Engineer: An arginine stands out on a loop of our target, a phosphoribosyltransferase from Hyphomicrobiales, and a 92-residue minibinder is modelled against it.

The target sequence is: MADEQKLTRVDESCIGDHTTLNAGDECYFWREYTSGRDYRFGPGNDLISNLKKKPSKSSSGELRHKNRVITECSAFFSRAINPNWLNEATLVPIPPSKARNHPDFDDRVTRICRGIRPHPPLDVRELVVQTESLAAAHEAGCGPRPTVEDLLRVYQIDEAVAAPCPSKIAIFDDVLTAGVHYRAMQTILQRRFPAIKIVGFFVARRIFPNPFEAIDD

The starting binder is: MSNLVKLLNKFGSPAFAPREKGDKIVYGYEVRERFVKTFQQLESPKVKVLVEKLLGTEYFLAVIKVSKEYAKSEEFQRKLDEVYEKNKELAQ

Structure prediction before any mutation:
């Protein structure tokens, strides 16, 4: 059972839910989010529901709740991660999928990172950008979910913020699903900085219900 | 990679790594509505398939349970080929 005030490492007991990860990956999460359930299902579902409110489709009250949970996530990471470790890291948020001028532009993960409070101020860089939308078939719902290869085709390093060279990287994202985004981020960052240590931090990990659990008895 | 996993990856995305319990393997896939029938075509006396809509999403969770021994059988490989041939235009 995850401690509500501590990060939990993805290990052999749960890595099976995150199919792009392997034993060598160092990833940590706060909450659990059950896919296909609404905000009432639990605290992870409530948190992620508010965090993912779309700017163009949400009321001012809904966006106020989004802003509150962004602050809550920043406060959690401030308490849960060693300040000396944070001061040595470059924090790299998962990029927004929409351009800044798009009505659904959403930099929530960057905002979480910038709200983390150690001394001195942290090195937060939007080092990875998504340069174009994913293939129409995946976005239109015609095929399976996007793959690591799909993301690698649209992810790019922003060289304007690549210096100074990071000493270690902390990738931040809101939900660890199969881990496709983390894998793509880790891959492009490791290619750019070959010897660097990379760690993942997530607000929640996604789990699925298992309708066959009762059948085995 | 087994022939079952190769087929399932054409029509859905893994929800979790295959789970082993005794002589059985359980597979979970996140599946768009247009592919649900493809997964249901795997149902037989030796292969259990359950499908649940994931509320608030465009996906279903499809769970497939089969014995390790039957999964290797020639009968099952023929079933996989049949399901693929019936649905191959959906995968394109």

How do they meet?

Analyst: Every structure and binding outcome here is a computed prediction, with no experimental measurement behind it. That arginine is target R145. Binder E30 forms salt bridges with it and target R206, while binder S13 and Y59 lie against it. Nearby, binder R32 hydrogen-bonds to the target backbone at H138 and G143. Other binder residues cover a hydrophobic stretch of the target, F208, P211 and F212. Each round is compared with the baseline, meaning the best design so far.

Engineer: What happens with R32N, K48L and Y59D?

Analyst: This variant scores far below the start and is dropped. It has no reliable pose, so its contacts are unknown. Asparagine may be too short to replace R32's hydrogen bonds, but K48's contact with target F212 and Y59's with target R145 are also at stake.

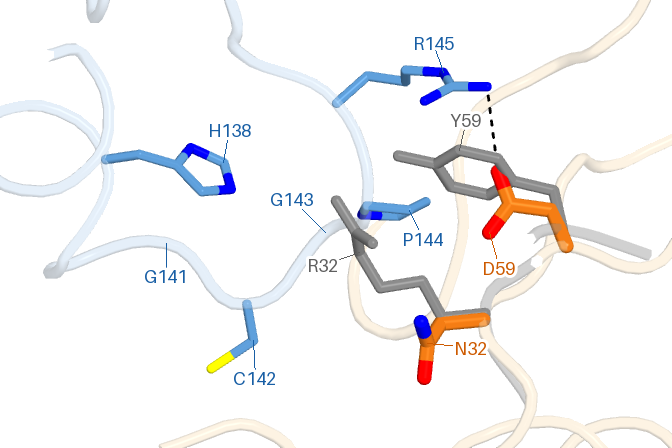
R32N and Y59D near target H138, G143 and R145, with old side chains gray, new ones orange and target residues blue. The close-ups each come from a single predicted structure, whose polar contacts are dashed; the discussion ignores those that don't recur across predictions.

Engineer: And the loop mutation L54A?

Analyst: It is predicted to improve binding and becomes the baseline. Leucine rests on target G36 and F208, whereas alanine only grazes G36. The binder shifts, bringing its F16 onto target F208 and P211 and its R19 onto F212, while its E52 loses a salt bridge to target R37. The gain may come from that repositioning.

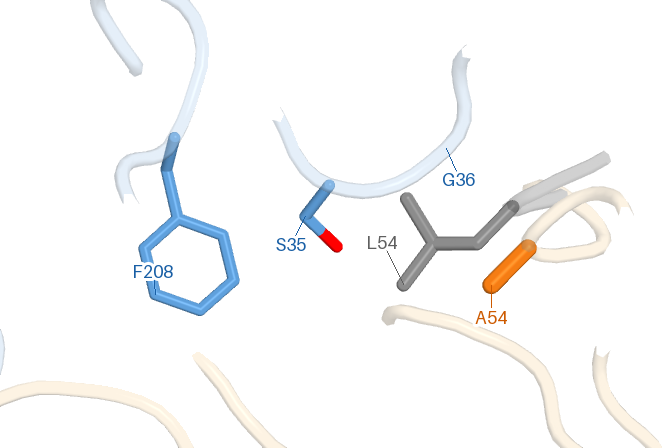
L54A beside target S35, G36 and F208.

Engineer: What about E30S, in the second strand?

Analyst: E30S is predicted to be strongly deleterious, so glutamate stays. The variant cannot be placed with confidence. Serine is short and neutral, so the likely cause is the loss of the salt bridges to target R145 and R206, two positive groups served by one carboxylate.

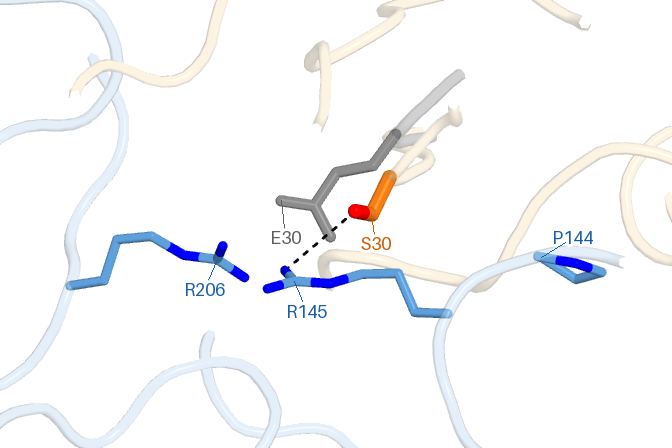
E30S with target P144, R145 and R206.

Engineer: How do F16W, R19V and A54L fare together?

Analyst: They score above the baseline, and all three carry forward. The pose shifts again. Tryptophan keeps position 16 on target F208 but leaves P211, and valine gives up R19's salt bridge to target D17. The restored leucine covers target G36, F208 and P209, and binder E52 pairs with target R37 again. Hydrophobic packing around F208 may outweigh the losses, though no single mutation can take the credit.

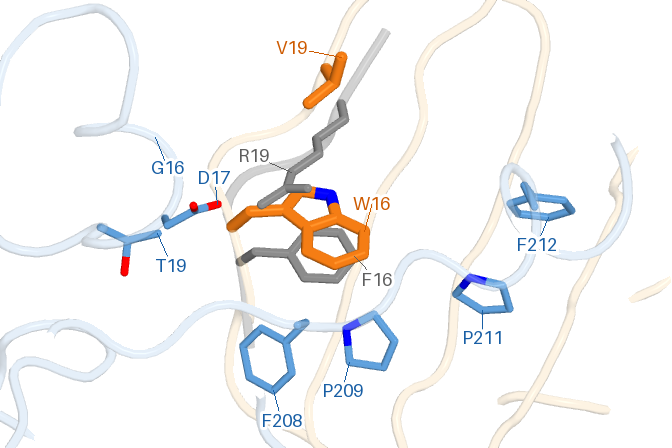
F16W and R19V near target D17, F208, P211 and F212.

Engineer: What comes of L54Y, Y59Q and V63M?

Analyst: The result is expected to be a much weaker binder and is set aside. In the baseline, L54 sits on target G36, F208 and P209, Y59 on target R145, and V63 on target P211. Three contact areas change at once, and without a trustworthy pose the damage cannot be assigned.

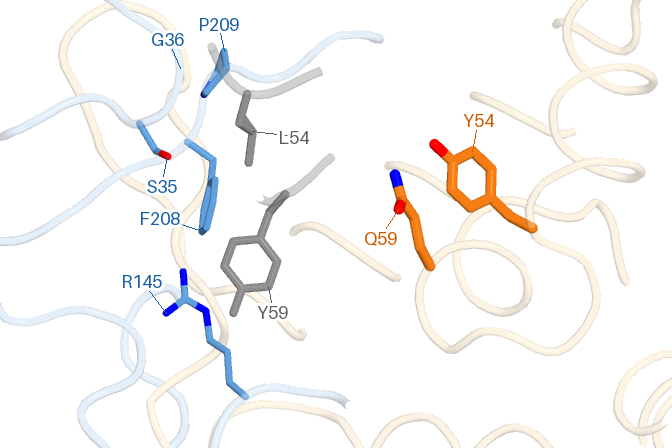
L54Y and Y59Q laid onto the earlier design's pose, near target G36, R145 and F208.

Engineer: And V26A alone, in the second strand?

Analyst: It scores below the baseline, which keeps valine. V26 has no steady target contact, while alanine settles against target P211 and F212. However, binder E30 and L54 both come away from target F208. In this background, closer packing in one place seems to cost more in another.

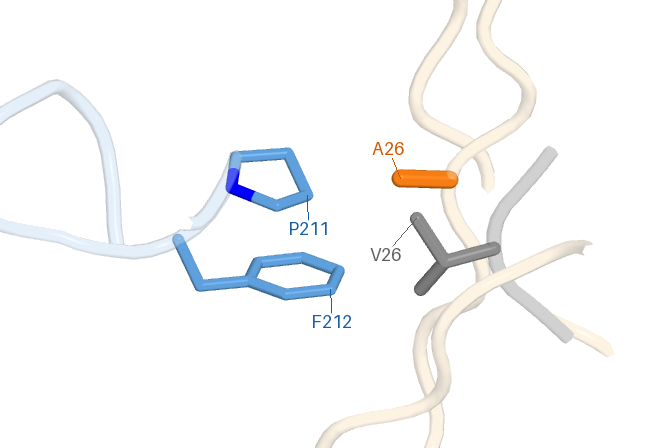
V26A facing target P211 and F212.

Engineer: This round combines W16Y, Y59H and F60P. How does it do?

Analyst: The combination is predicted to impair binding and is not kept. Y16 retains target F208 and adds P211, but H59 lies on target P144 instead of R145. Position 60 has no steady target contact either way. Proline lacks a backbone NH, so it may disturb the binder's fourth strand, though its effect is not isolated.

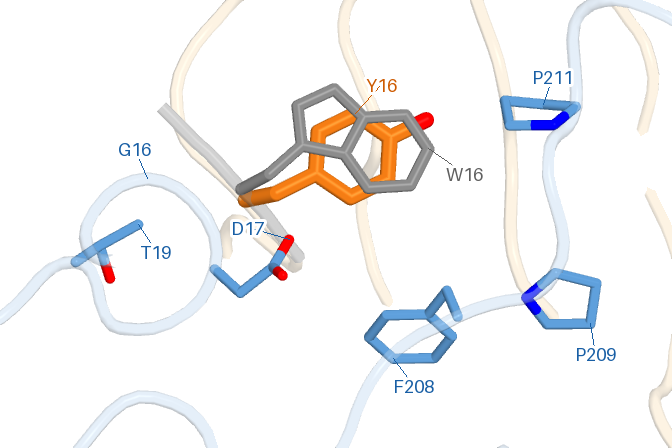
W16Y near target F208, P209 and P211.

Engineer: What about K10R and F11S in the first helix, plus A17E?

Analyst: That set scores far below the baseline and is discarded. The contacts explain little. Positions 10 and 11 still only brush target P144, and E17 keeps the backbone hydrogen bond to target G16 while adding contact with T19. Binder S13 does lose its packing against target R145, and removing phenylalanine might loosen the binder's own fold.

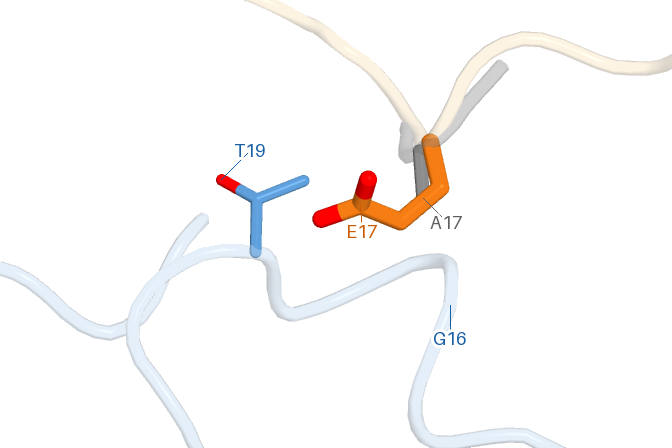
A17E beside target G16 and T19.

Engineer: How about V19R, V26A and K65F?

Analyst: This design is expected to be a stronger binder and becomes the baseline. None of the three old side chains has a steady target contact. Now R19 forms a salt bridge with target D17, hydrogen-bonds to the P209 backbone and leans on P211. A26 meets target P211 and F212, and F65, on the fourth strand, covers both plus I215, a nonpolar patch well suited to an aromatic ring. Binder R32 also gains a hydrogen bond to target H138. Packing on target F208 by E30 and L54 is lost, as with V26A alone, but here the gains appear to compensate.

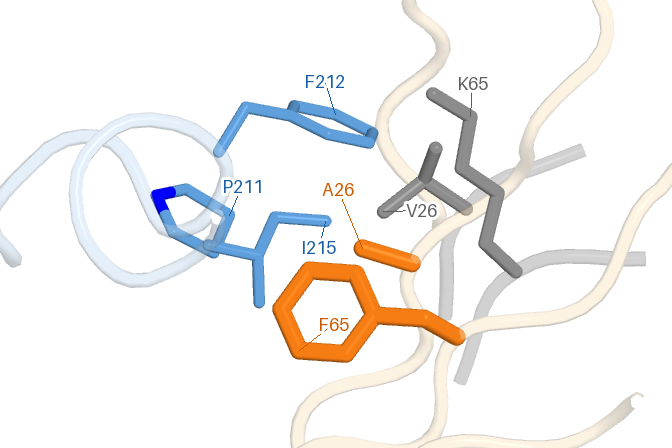
K65F and V26A with target P211, F212 and I215.

Engineer: From there, what do R19F, K24I and E52S do?

Analyst: They are predicted to impair binding severely, so the baseline stands. F19 lies along target N210, P211 and F212, and I24 reaches F212, while position 52 loses only a faint touch on target G36. The added hydrophobic contact may be a poor trade for R19's polar bonds to target D17 and P209. Binder R32 also loses its extra bond to target H138.

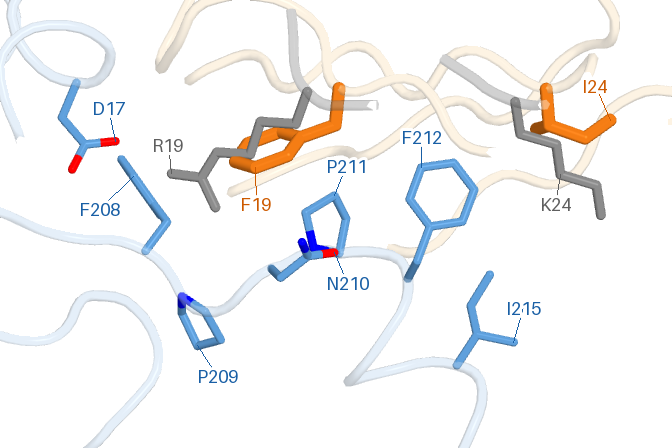
R19F and K24I near target D17, N210, P211 and F212.

Engineer: And R32K, Y59F and F65Q?

Analyst: A much weaker binder is expected, and none of these is kept. Lysine preserves the charge but only skims target G141 to G143, without the hydrogen bonds that arginine's branched end makes to H138 and G143. F59 still rests on target R145. Q65 bonds to the target backbone at P211 and touches I215, but leaves F212. Positions 32 and 65 are thus the likelier causes.

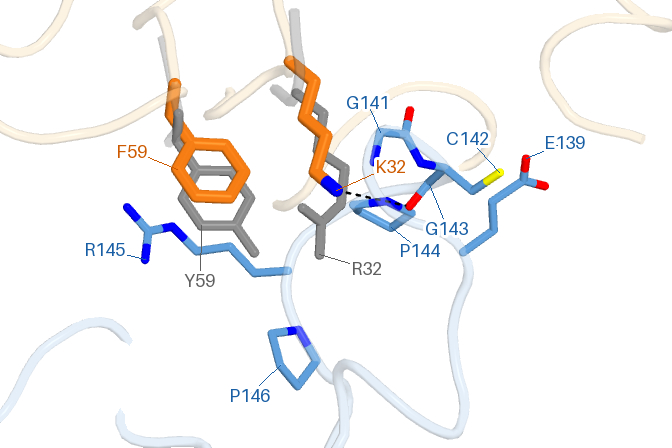
R32K and Y59F by target G141, C142, G143 and R145.

Engineer: What is the outcome for R19M, R32Y and E52H?

Analyst: Together they are predicted to be strongly deleterious and go no further. M19 keeps contact with target P211 but loses the bonds to D17 and P209. Y32 bonds to the target backbone at P144 instead of H138 and G143, and H52 meets target G36. These new contacts apparently cannot replace those of the two arginines.

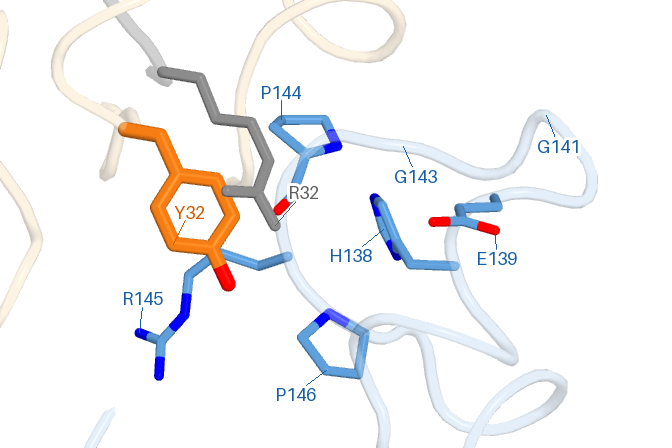
R32Y near target H138, G143 and P144.

Engineer: What if A26V is the only mutation?

Analyst: It scores below the baseline, so alanine stays. Valine loses the packing on target P211 and F212, and binder R19 and F65 both lose P211 too. The preference is the reverse of the earlier one. Alanine seems to pay off when R19 and F65 are there to benefit from a close approach.

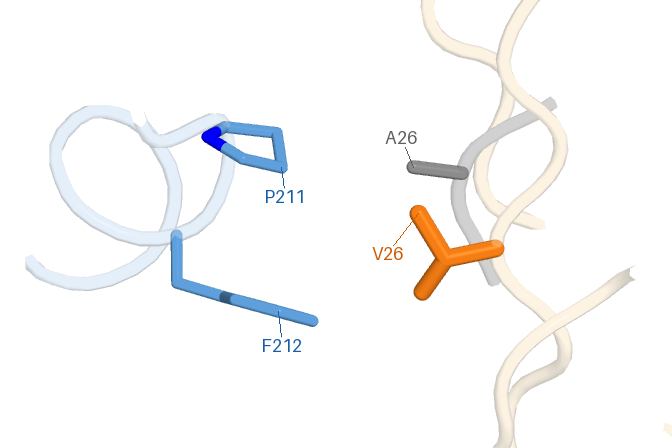
A26V opposite target P211 and F212.

Engineer: How do R19P, F35A and Q92S compare?

Analyst: They are predicted to be deleterious, leaving the baseline unchanged. Proline sits against target P211 and F212 but cannot make arginine's polar bonds, and it may strain the first strand. A35 loses a glancing contact with target G143 and P144, and position 92 has no steady target contact in either form.

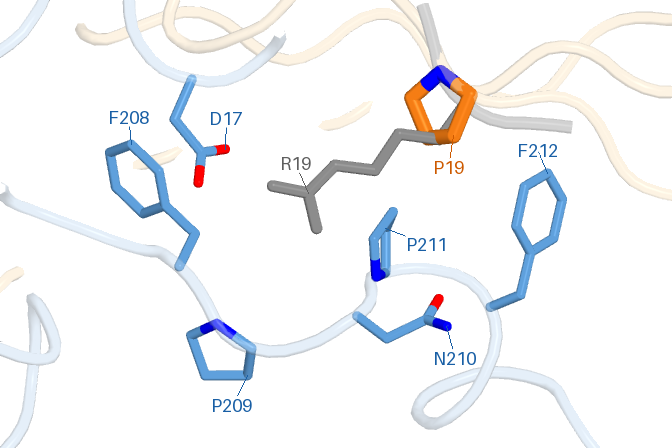
R19P near target D17, P209, P211 and F212.

Engineer: And E20D, I25H and F65G?

Analyst: This variant scores far below the baseline and is dropped. Its placement is too uncertain to read contacts from. E20 and I25 only graze target F212, whereas glycine removes the whole ring that covers target P211, F212 and I215. That loss is a plausible cause, though all three mutations could also weaken the binder's sheet.

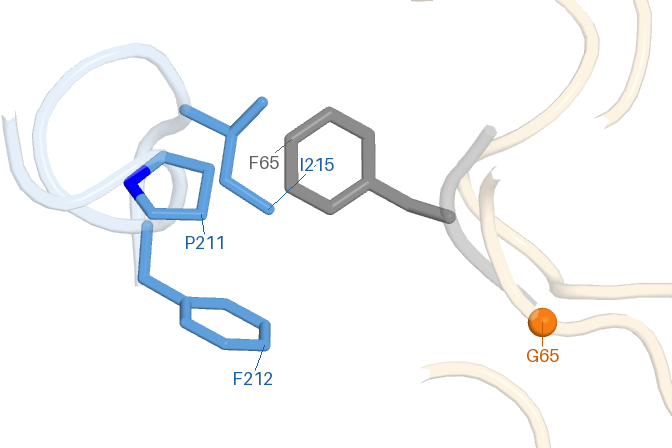
F65G laid onto the earlier design's pose, with target P211, F212 and I215.

Engineer: What does A26I do?

Analyst: It is predicted to impair binding and is not adopted. Isoleucine leaves target P211 and F212 and only just reaches D216. As with valine, binder R19 and F65 lose target P211 while E30 and L54 return to F208. A branched side chain here probably holds the sheet away from the patch.

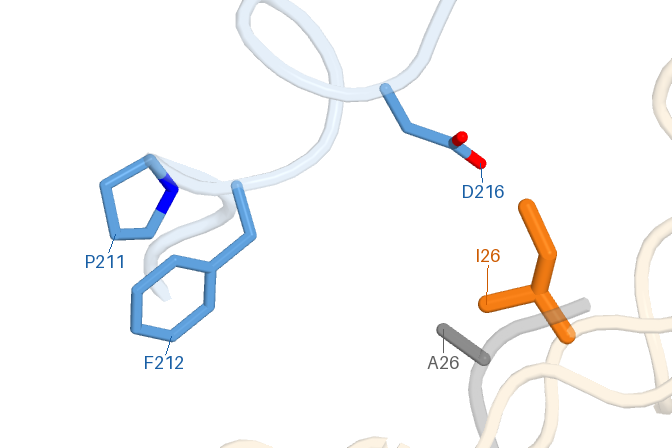
A26I with target P211, F212 and D216.

Engineer: Which design is best overall?

Analyst: The one from the round with V19R, V26A and K65F. It scores far above the start, and its interface is predicted with confidence. With positions 19 and 54 back to their starting residues, its net mutations are F16W, V26A and K65F.

Its sequence is: MSNLVKLLNKFGSPAWAPREKGDKIAYGYEVRERFVKTFQQLESPKVKVLVEKLLGTEYFLAVIFVSKEYAKSEEFQRKLDEVYEKNKELAQ

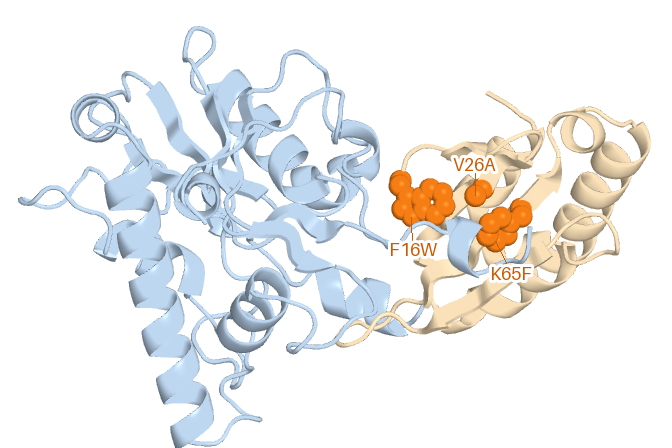
The whole final complex, with the target pale blue, the binder pale orange and side chains that differ from the start as orange spheres.

Engineer: So what does this target want from a binder?

Analyst: The predictions favor polar anchors beside a close-fitting hydrophobic surface. The clearest anchor is binder E30, pairing with target R145 and R206. They also favor arginine at 32, for the target backbone at H138 and G143, and at 19, for target D17 and P209, although that evidence comes from combined mutations and one improved design lacks R19.

For packing, the favored design has aromatic rings at binder 16, on target F208 and P211, at 59, on target R145, and at 65, on target P211, F212 and I215. None of these is tested alone. With R19 and F65 present, position 26 does better as alanine than as valine or isoleucine.

The predictions argue against trading the charged anchors for short or nonpolar side chains, stripping the ring from position 65, or putting proline in the strands. They also suggest judging each mutation in its background, since a new contact can cost another elsewhere.